Designing a minibinder against a polyketide cyclase

The target is a polyketide cyclase from Gammaproteobacteria, possibly one domain of it.

Target sequence: MITISLTKSINASADDVHSALLEHDQLGRFFNGSFSVKQPAKCTSGVGLIREITMRGEKFCEEVIAVTQRCIHYRIIGNKPLKNHYGSIHVIDSSDGCKINYLITCQALWWQPSFIVKKIINQDISHGLTKLAEHFNGRSINSSRD

Starting binder: SDYLLKELLKKFKKGVRFFRNMFKEFVKDNGGGDEDDEELEKDLFDYLAALGNAKSEEEMKQIVEDFVAKYQ

Predicted complex (target, then binder):
């Protein structure tokens, strides 16, 4: 079992950050890959949405399995680059904006060294959280100022 | 049976190629500063290349066993 737990402080409201993370087809602004919505949610909660991630010419899908006001839970489905993947994003109010708690659990495939899989995922998510924080801190993007 | 094994090998090689590309990007972003890390990185690239070129399930298993024997 691989477990990755990351935190990031962001100088923006929890609502704004949570809303940005629900823009599923635009997650490529922050995270590695190109994101598209393959199947929209069947209900207003957002649950059941399937997004397709394209990385290096390969594709896999993620299903949104729970959405609350401040949480997003998802998993990889279909043709899987990892086994038993689960992802959880919690956005928590803080005195200076918000804090993200990002949890991923999974298992490496039998031929993958688990410690390398852990390092790769940790770096990808850490980098994505840095880009998310920069988006709201105004370091990377000037066009979103209203 | 041989057709099914051949298709499984193709899917396996695509998965190995994907992981190798992810690892390559990881190494580029972190840079090799430690000589021990550089040896492991080289061994991992060689391992993944060998897996991608494997012609049979038996060859794949042998490549994995040899790598595990070196690094546990």
């Amino acid at each position: 079992m691989i477990t990755i737990s990351l935190t990031k402080s962001i100088n923006a409201s929890a609502d704004d950050v949570h809303s940005a993370l629900l823009e599923h087809d635009q997650l490529g602004r922050f995270f590695n890959g190109s994101f598209s919505v393959k199947q929209p949610a069947k209900c207003t909660s957002g649950v059941g949405l399937i997004r397709e991630i394209t990385m290096r010419g390969e594709k896999f899908c993620e299903e949104v399995i729970a959405v609350t006001q401040r949480c997003i839970h998802y998993r990889i489905i279909g043709n899987k680059p990892l086994k038993n993947h689960y992802g959880s994003i919690h956005v928590i109010d803080s005195s200076d904006g918000c804090k993200i708690n990002y949890l991923i659990t999974c298992q490496a495939l039998w031929w993958q060294p688990s410690f390398i899989v852990k390092k790769i995922i940790n770096q990808d998510i850490s980098h994505g959280l840095t880009k998310l924080a920069e988006h709201f801190n105004g370091r990377s993007i000037n066009s979103s100022r209203d | 049976s041989d057709y099914l094994l051949k298709e499984l090998l193709k899917k396996f090689k695509k998965g190995v190629r994907f992981f190798r590309n992810m690892f390559k990007e990881f190494v580029k972003d972190n840079g090799g500063g430690d000589e021990d890390d550089e040896e492991l990185e080289k061994d991992l690239f060689d391992y993944l290349a060998a897996l991608g070129n494997a012609k049979s399930e038996e060859e794949m298993k042998q490549i994995v066993e040899d790598f595990v024997a070196k690094y546990q």

All structures and binding changes here are computational predictions, not experimental observations.

Problem: Binder M22, in helix 1, rests against target M55 and I120, while binder D29 hydrogen-bonds to target Q123. What do M22→S and D29→N do?

Solution: Predicted affinity increases, and this design becomes the parent. S22 still touches I120 and hydrogen-bonds to target R56, while N29 merely touches Q123. Binder F18 and N21 also engage R56, so a smaller residue may let that loop settle closer, though either change could be responsible.

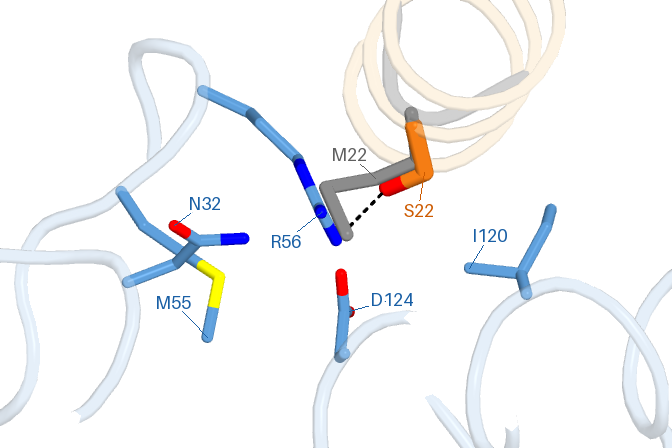
M22→S near target M55, R56 and I120, with the old side chain gray, the new one orange and target residues blue. These views use one predicted model apiece and draw its polar contacts as dashes; the text goes by what most predictions agree on, which may be fewer bonds.

Problem: Binder F26 lies against target K119, I120 and Q123, and L51, in helix 2, touches target W111. How do F26→Y and L51→F fare?

Solution: Predicted affinity decreases sharply. Y26 keeps the same partners and F51 adds target W110, but binder F18 loses target F60. The added bulk may shift the binder.

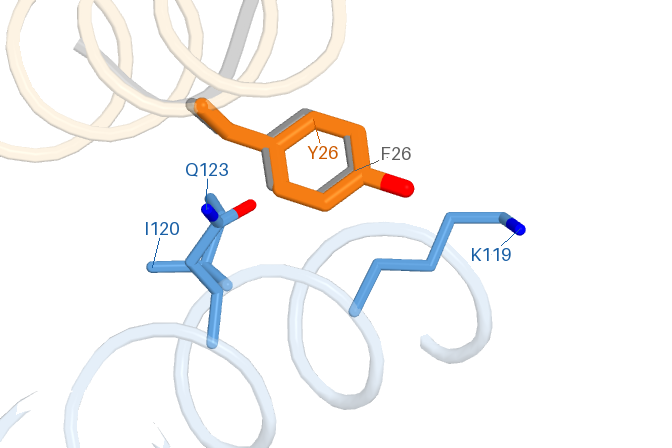
F26→Y beside target K119, I120 and Q123.

Problem: In helix 1, binder K11 touches target N79, and V16 touches target W111. What follows from K11→E and V16→M?

Solution: Predicted affinity increases, and both changes join the parent. E11 forms a salt bridge with target K80, and M16 stays against W111. Swapping a positive charge for a negative one near a lysine plausibly helps, although its effect is not isolated.

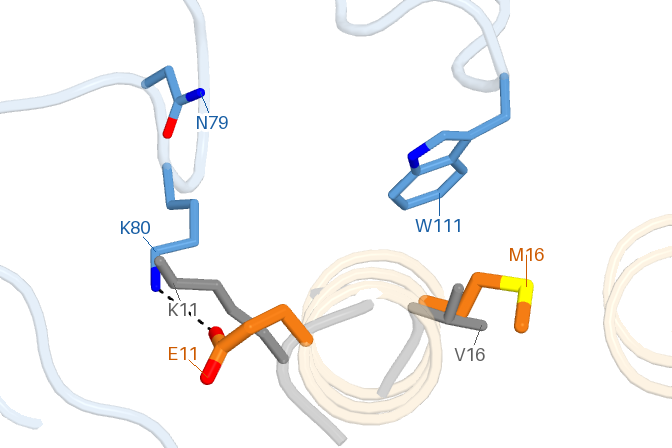
K11→E and V16→M with target N79, K80 and W111.

Problem: Binder G15 only grazes target W111, while F18 covers target M55, R56, E58, F60 and P81. What happens with G15→F and F18→V?

Solution: Predicted affinity decreases. F15 reaches target K80, P81 and W111, but V18 retains only E58, and binder E11 loses its salt bridge. The new ring apparently cannot make up for the one removed.

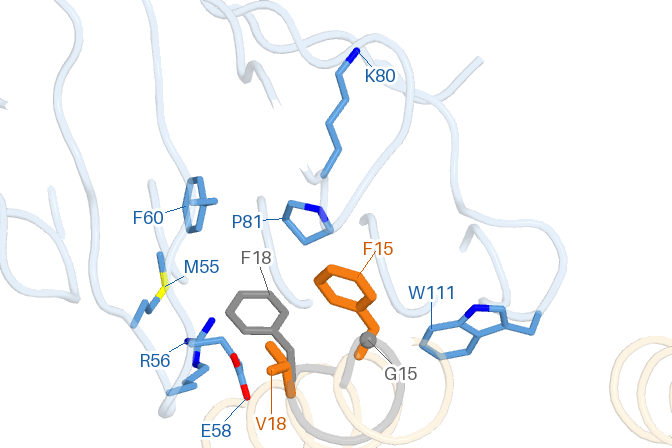
G15→F and F18→V among target M55, E58, F60, P81 and W111.

Problem: Binder K14 touches target E58, and F45, in helix 2, has no lasting target contact. What is the effect of K14→E and F45→Y?

Solution: The step decreases predicted affinity. Y45 also stays off the target, while E14 puts a negative charge near E58, which may cause repulsion.

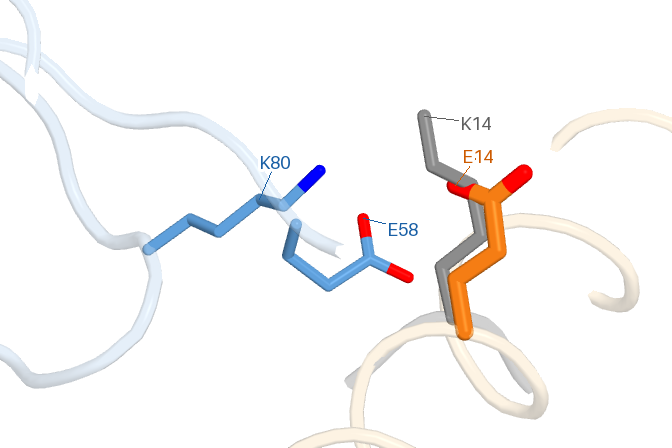
K14→E near target E58 and K80.

Problem: Binder S22 hydrogen-bonds to target R56 and touches I120, while Y71, in helix 3, leans on target F115. What do S22→D and Y71→F bring?

Solution: A large decrease in predicted affinity. D22 forms a salt bridge with R56 and F71 keeps F115, but binder F18 loses target M55 and R56, and E11 loses its bridge. A charge beside nonpolar I120 may be costly, though the missing tyrosine hydroxyl could also matter.

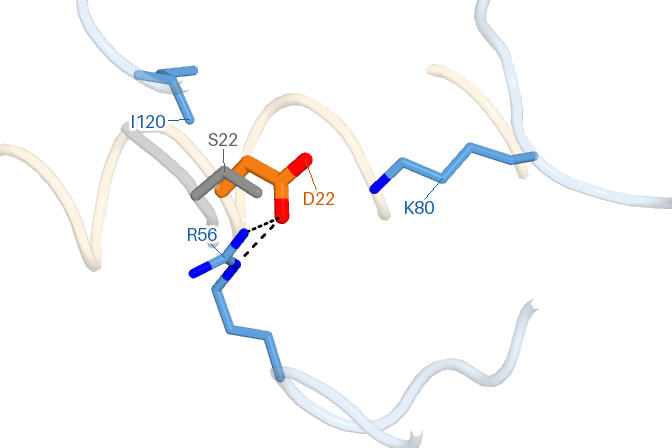
S22→D with target R56, K80 and I120.

Problem: Binder F19 nestles among target W111, Q112, P113, I116, V117 and I120, and K14 touches target E58. What results from K14→E with F19→A?

Solution: Predicted affinity decreases steeply. A19 reaches only W111, probably leaving a hydrophobic pocket empty. E14 now pairs with target K80, but binder E11 and R17 lose their salt bridges.

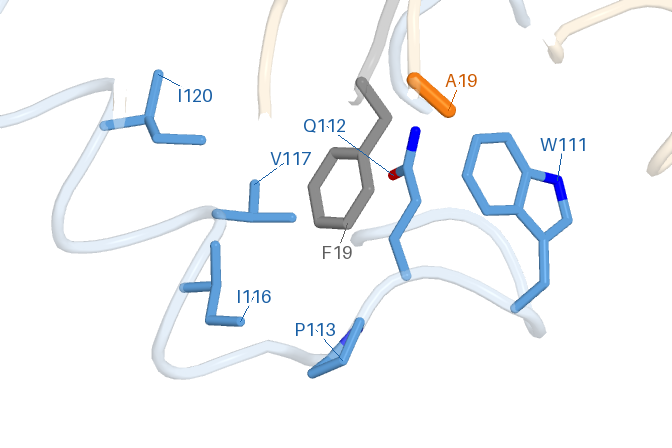
F19→A amid target W111, P113, I116, V117 and I120.

Problem: Binder F26 meets target K119, I120 and Q123, and L44, in helix 2, meets target I116. How does the parent respond to F26→Q and L44→I?

Solution: Its predicted affinity decreases greatly. Both side chains keep their partners, but binder residues 26 and 30 lose hydrogen bonds to Q123. Glutamine probably covers this helix less well than a ring, and isoleucine's branching may fit poorly.

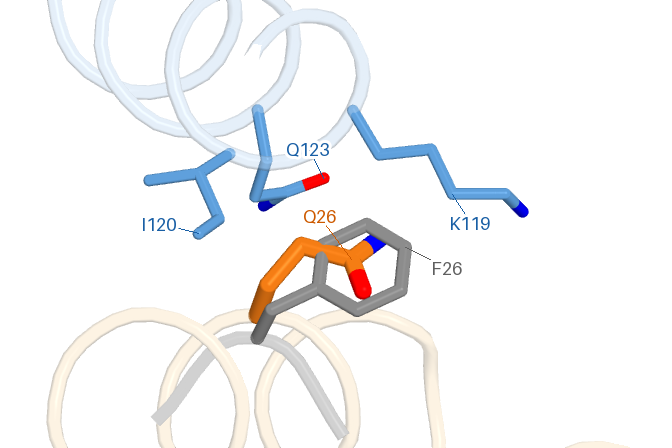
F26→Q beside target K119, I120 and Q123.

Problem: Binder L44 contacts target I116, and Y71 contacts target F115. What about L44→V and Y71→G?

Solution: There is a large decrease in predicted affinity. V44 hardly reaches I116, and G71 has no stable contact. Both changes likely uncover hydrophobic surface on the target helix.

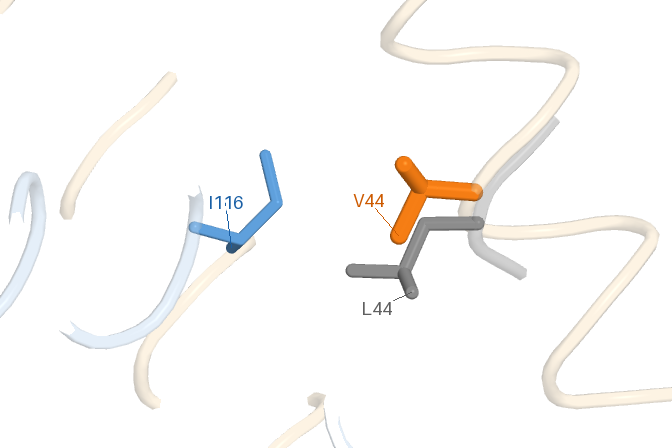
L44→V next to target I116.

Problem: Binder F12 sits against target W110 and W111, and F19 fills the pocket between target W111 and I120. What comes of F12→Y and F19→N?

Solution: Predicted affinity decreases heavily, and the binder cannot be placed reliably, so its contacts are unknown. A small polar asparagine probably suits the greasy pocket poorly.

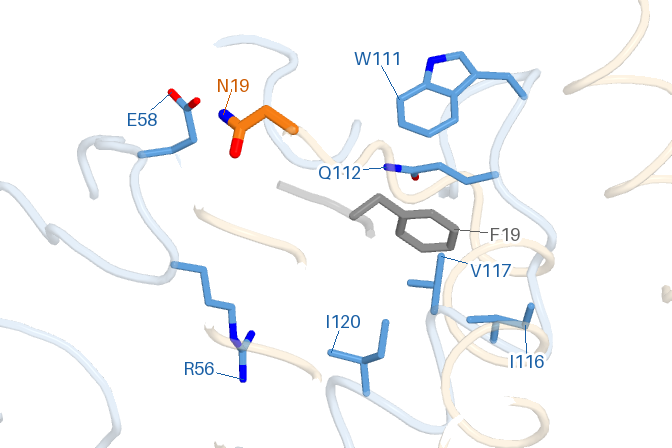
F19→N, overlaid on the parent's pose, near target W111, I116, V117 and I120.

Problem: Starting from the same binder rings, F12 on the target tryptophans and F19 in the pocket, what do F12→L and F19→Y do?

Solution: Predicted affinity decreases. L12 loses target W110, whereas Y19 keeps the pocket contacts and hydrogen-bonds to the backbone of target P113. That bond may not repay the cost of burying a hydroxyl, or the loss at W110 may dominate.

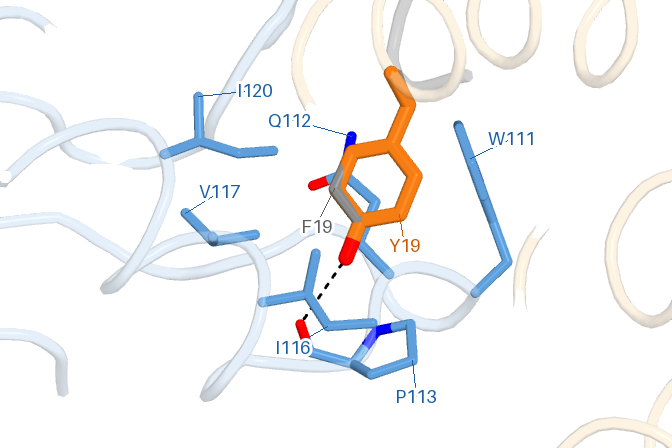
F19→Y among target W111, P113, I116 and I120.

Problem: Binder F19 occupies the pocket, and L48, in helix 2, touches target W111. How do F19→P and L48→F turn out?

Solution: Predicted affinity decreases drastically, with no trustworthy pose from which to read contacts. Proline removes the aromatic ring and probably disrupts helix 1, while F48 may add crowding.

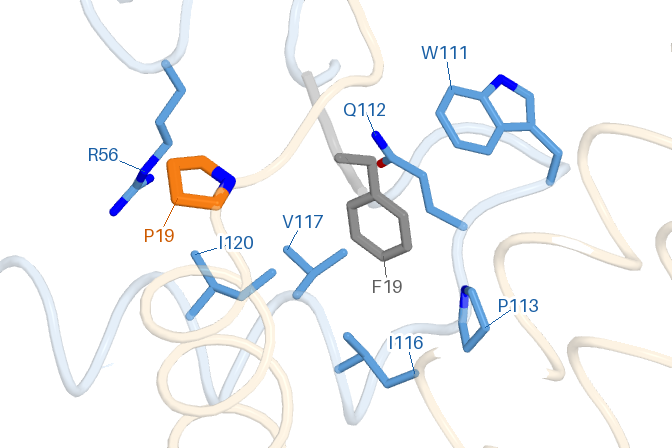
F19→P, overlaid on the parent's pose, near target W111, P113, I116 and I120.

Problem: Binder L40, in helix 2, lies on target F115 and I116, while L51 now only brushes target W111. What do L40→K and L51→I change?

Solution: They decrease predicted affinity. K40 gives up the hydrophobic contacts and sits near target K119, where the positive charges likely repel. I51 makes no lasting contact.

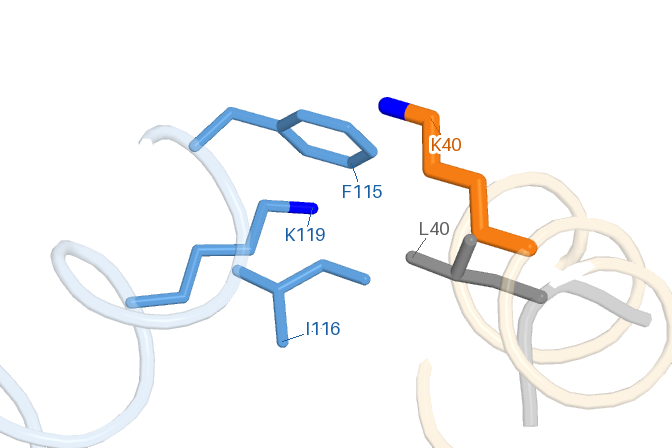
L40→K near target F115, I116 and K119.

Problem: Binder F26 spans target K119, I120 and Q123, and L48 touches target W111. What follows from F26→L and L48→M?

Solution: Predicted affinity decreases a great deal. L26 keeps its neighbors, but the binder's hydrogen bonds to Q123 disappear, and M48 leaves W111. Hydrophobicity alone may be insufficient at these positions.

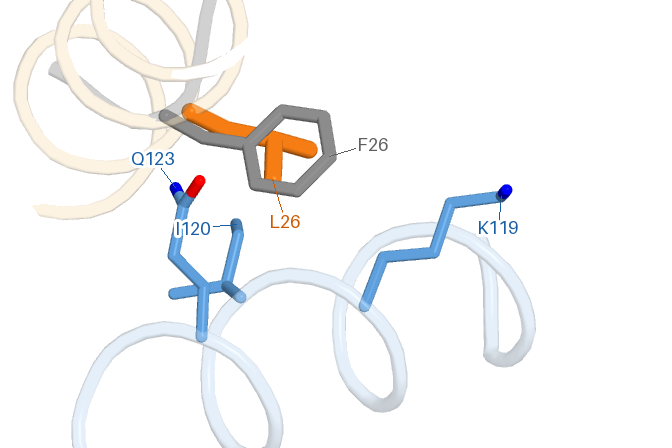
F26→L beside target K119, I120 and Q123.

Problem: Binder F18 covers the target patch around M55, F60 and P81, and L48 adjoins target W111. What happens with F18→V and L48→H?

Solution: The result is a decrease in predicted affinity. V18 again holds only target E58, H48 scarcely meets W111, and binder E11 and R17 lose their salt bridges. Valine seems too short for this patch.

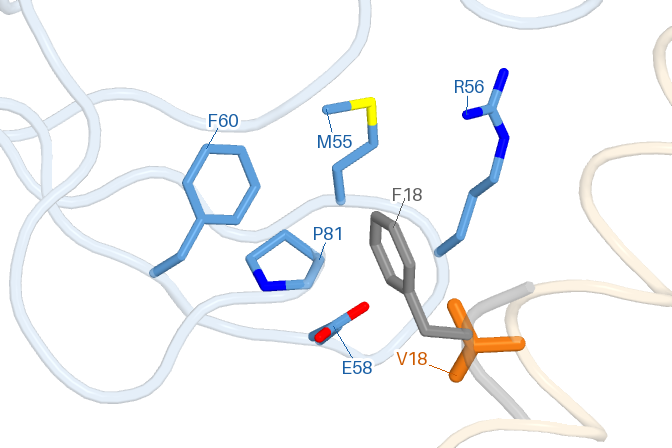
F18→V with target M55, R56, E58, F60 and P81.

Problem: Binder F23, in helix 1, touches target I116 and I120, and L44 shares I116. How do F23→W and L44→N fare?

Solution: Predicted affinity decreases sharply. Both keep their partners, but binder F19 loses target V117, and F12 loses target W110. The larger ring may lift helix 1, and polar asparagine is probably a poor neighbor for isoleucine.

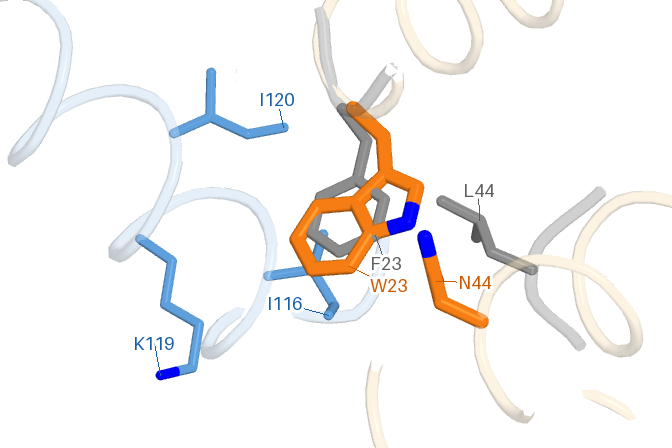
F23→W and L44→N near target I116, K119 and I120.

Problem: Binder F23 contacts target I116 and I120, while V64, in helix 3, contacts target W110. What is the effect of F23→Y and V64→T?

Solution: Predicted affinity decreases. Y23 loses I120, T64 only skims the target tryptophans, and binder F19 again loses target V117. Hydroxyls seem poorly suited to these nonpolar surfaces.

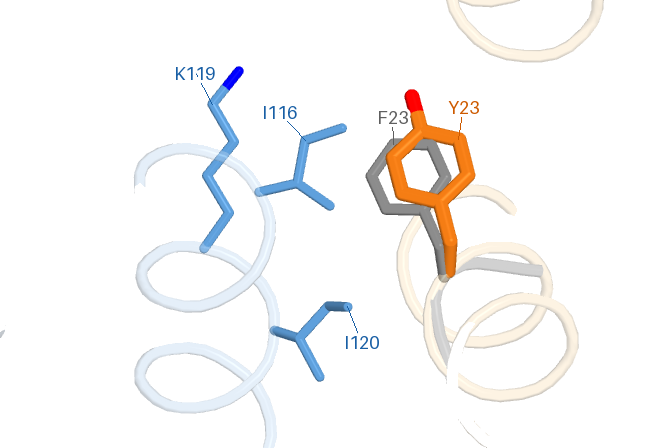
F23→Y near target I116, K119 and I120.

Problem: Binder L48 touches target W111, and L51 sits at the edge of its reach. What do L48→Y and L51→Y produce?

Solution: A large decrease in predicted affinity, with the binder's position too uncertain to assign contacts. The tyrosines may crowd the tryptophan loop or the binder's own core.

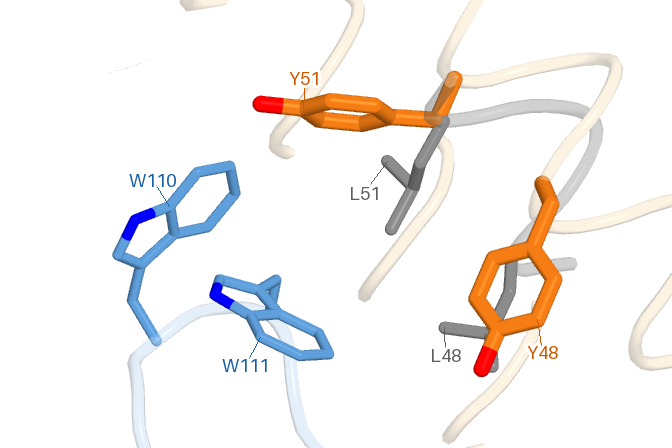
L48→Y and L51→Y beside target W110 and W111.

The best design overall carries K11→E, V16→M, M22→S and D29→N, and has a confidently modelled interface and higher predicted affinity than the start.

Final binder: SDYLLKELLKEFKKGMRFFRNSFKEFVKNNGGGDEDDEELEKDLFDYLAALGNAKSEEEMKQIVEDFVAKYQ

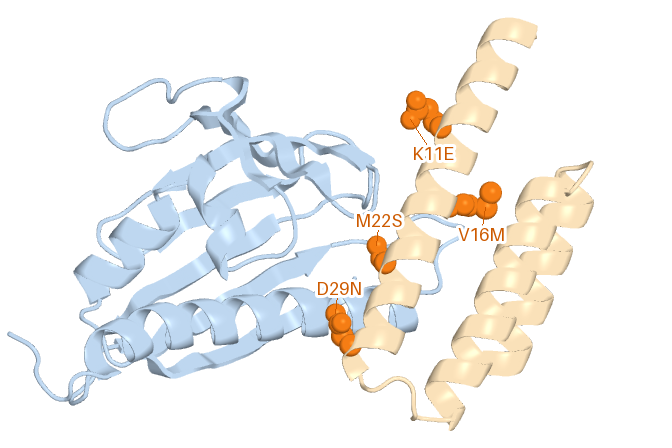
The final complex, with the target pale blue, the binder pale orange and changed side chains as orange spheres.

Since changes came in pairs, preferences at single positions are inferences. The predictions favor phenylalanines along binder helix 1: F19 in the pocket between target W111 and I120, F18 over M55, F60 and P81, F23 and F26 on the helix bearing I120, and F12 at W110 and W111. Binder L40, L44, F67 and Y71 cover target F115 and I116, while medium-sized nonpolar side chains at binder 16, 48 and 64 suit the tryptophans.

Around this core, the predictions favor an acid at binder 11 facing target K80, K14 and R17 facing target E58, and a small, neutral hydrogen-bonding residue at 22 beside target R56. They disfavor shrinking, enlarging or adding polarity to the core side chains, proline within helix 1, and like charges near target E58 or K119. A new contact is unlikely to pay if it displaces existing ones.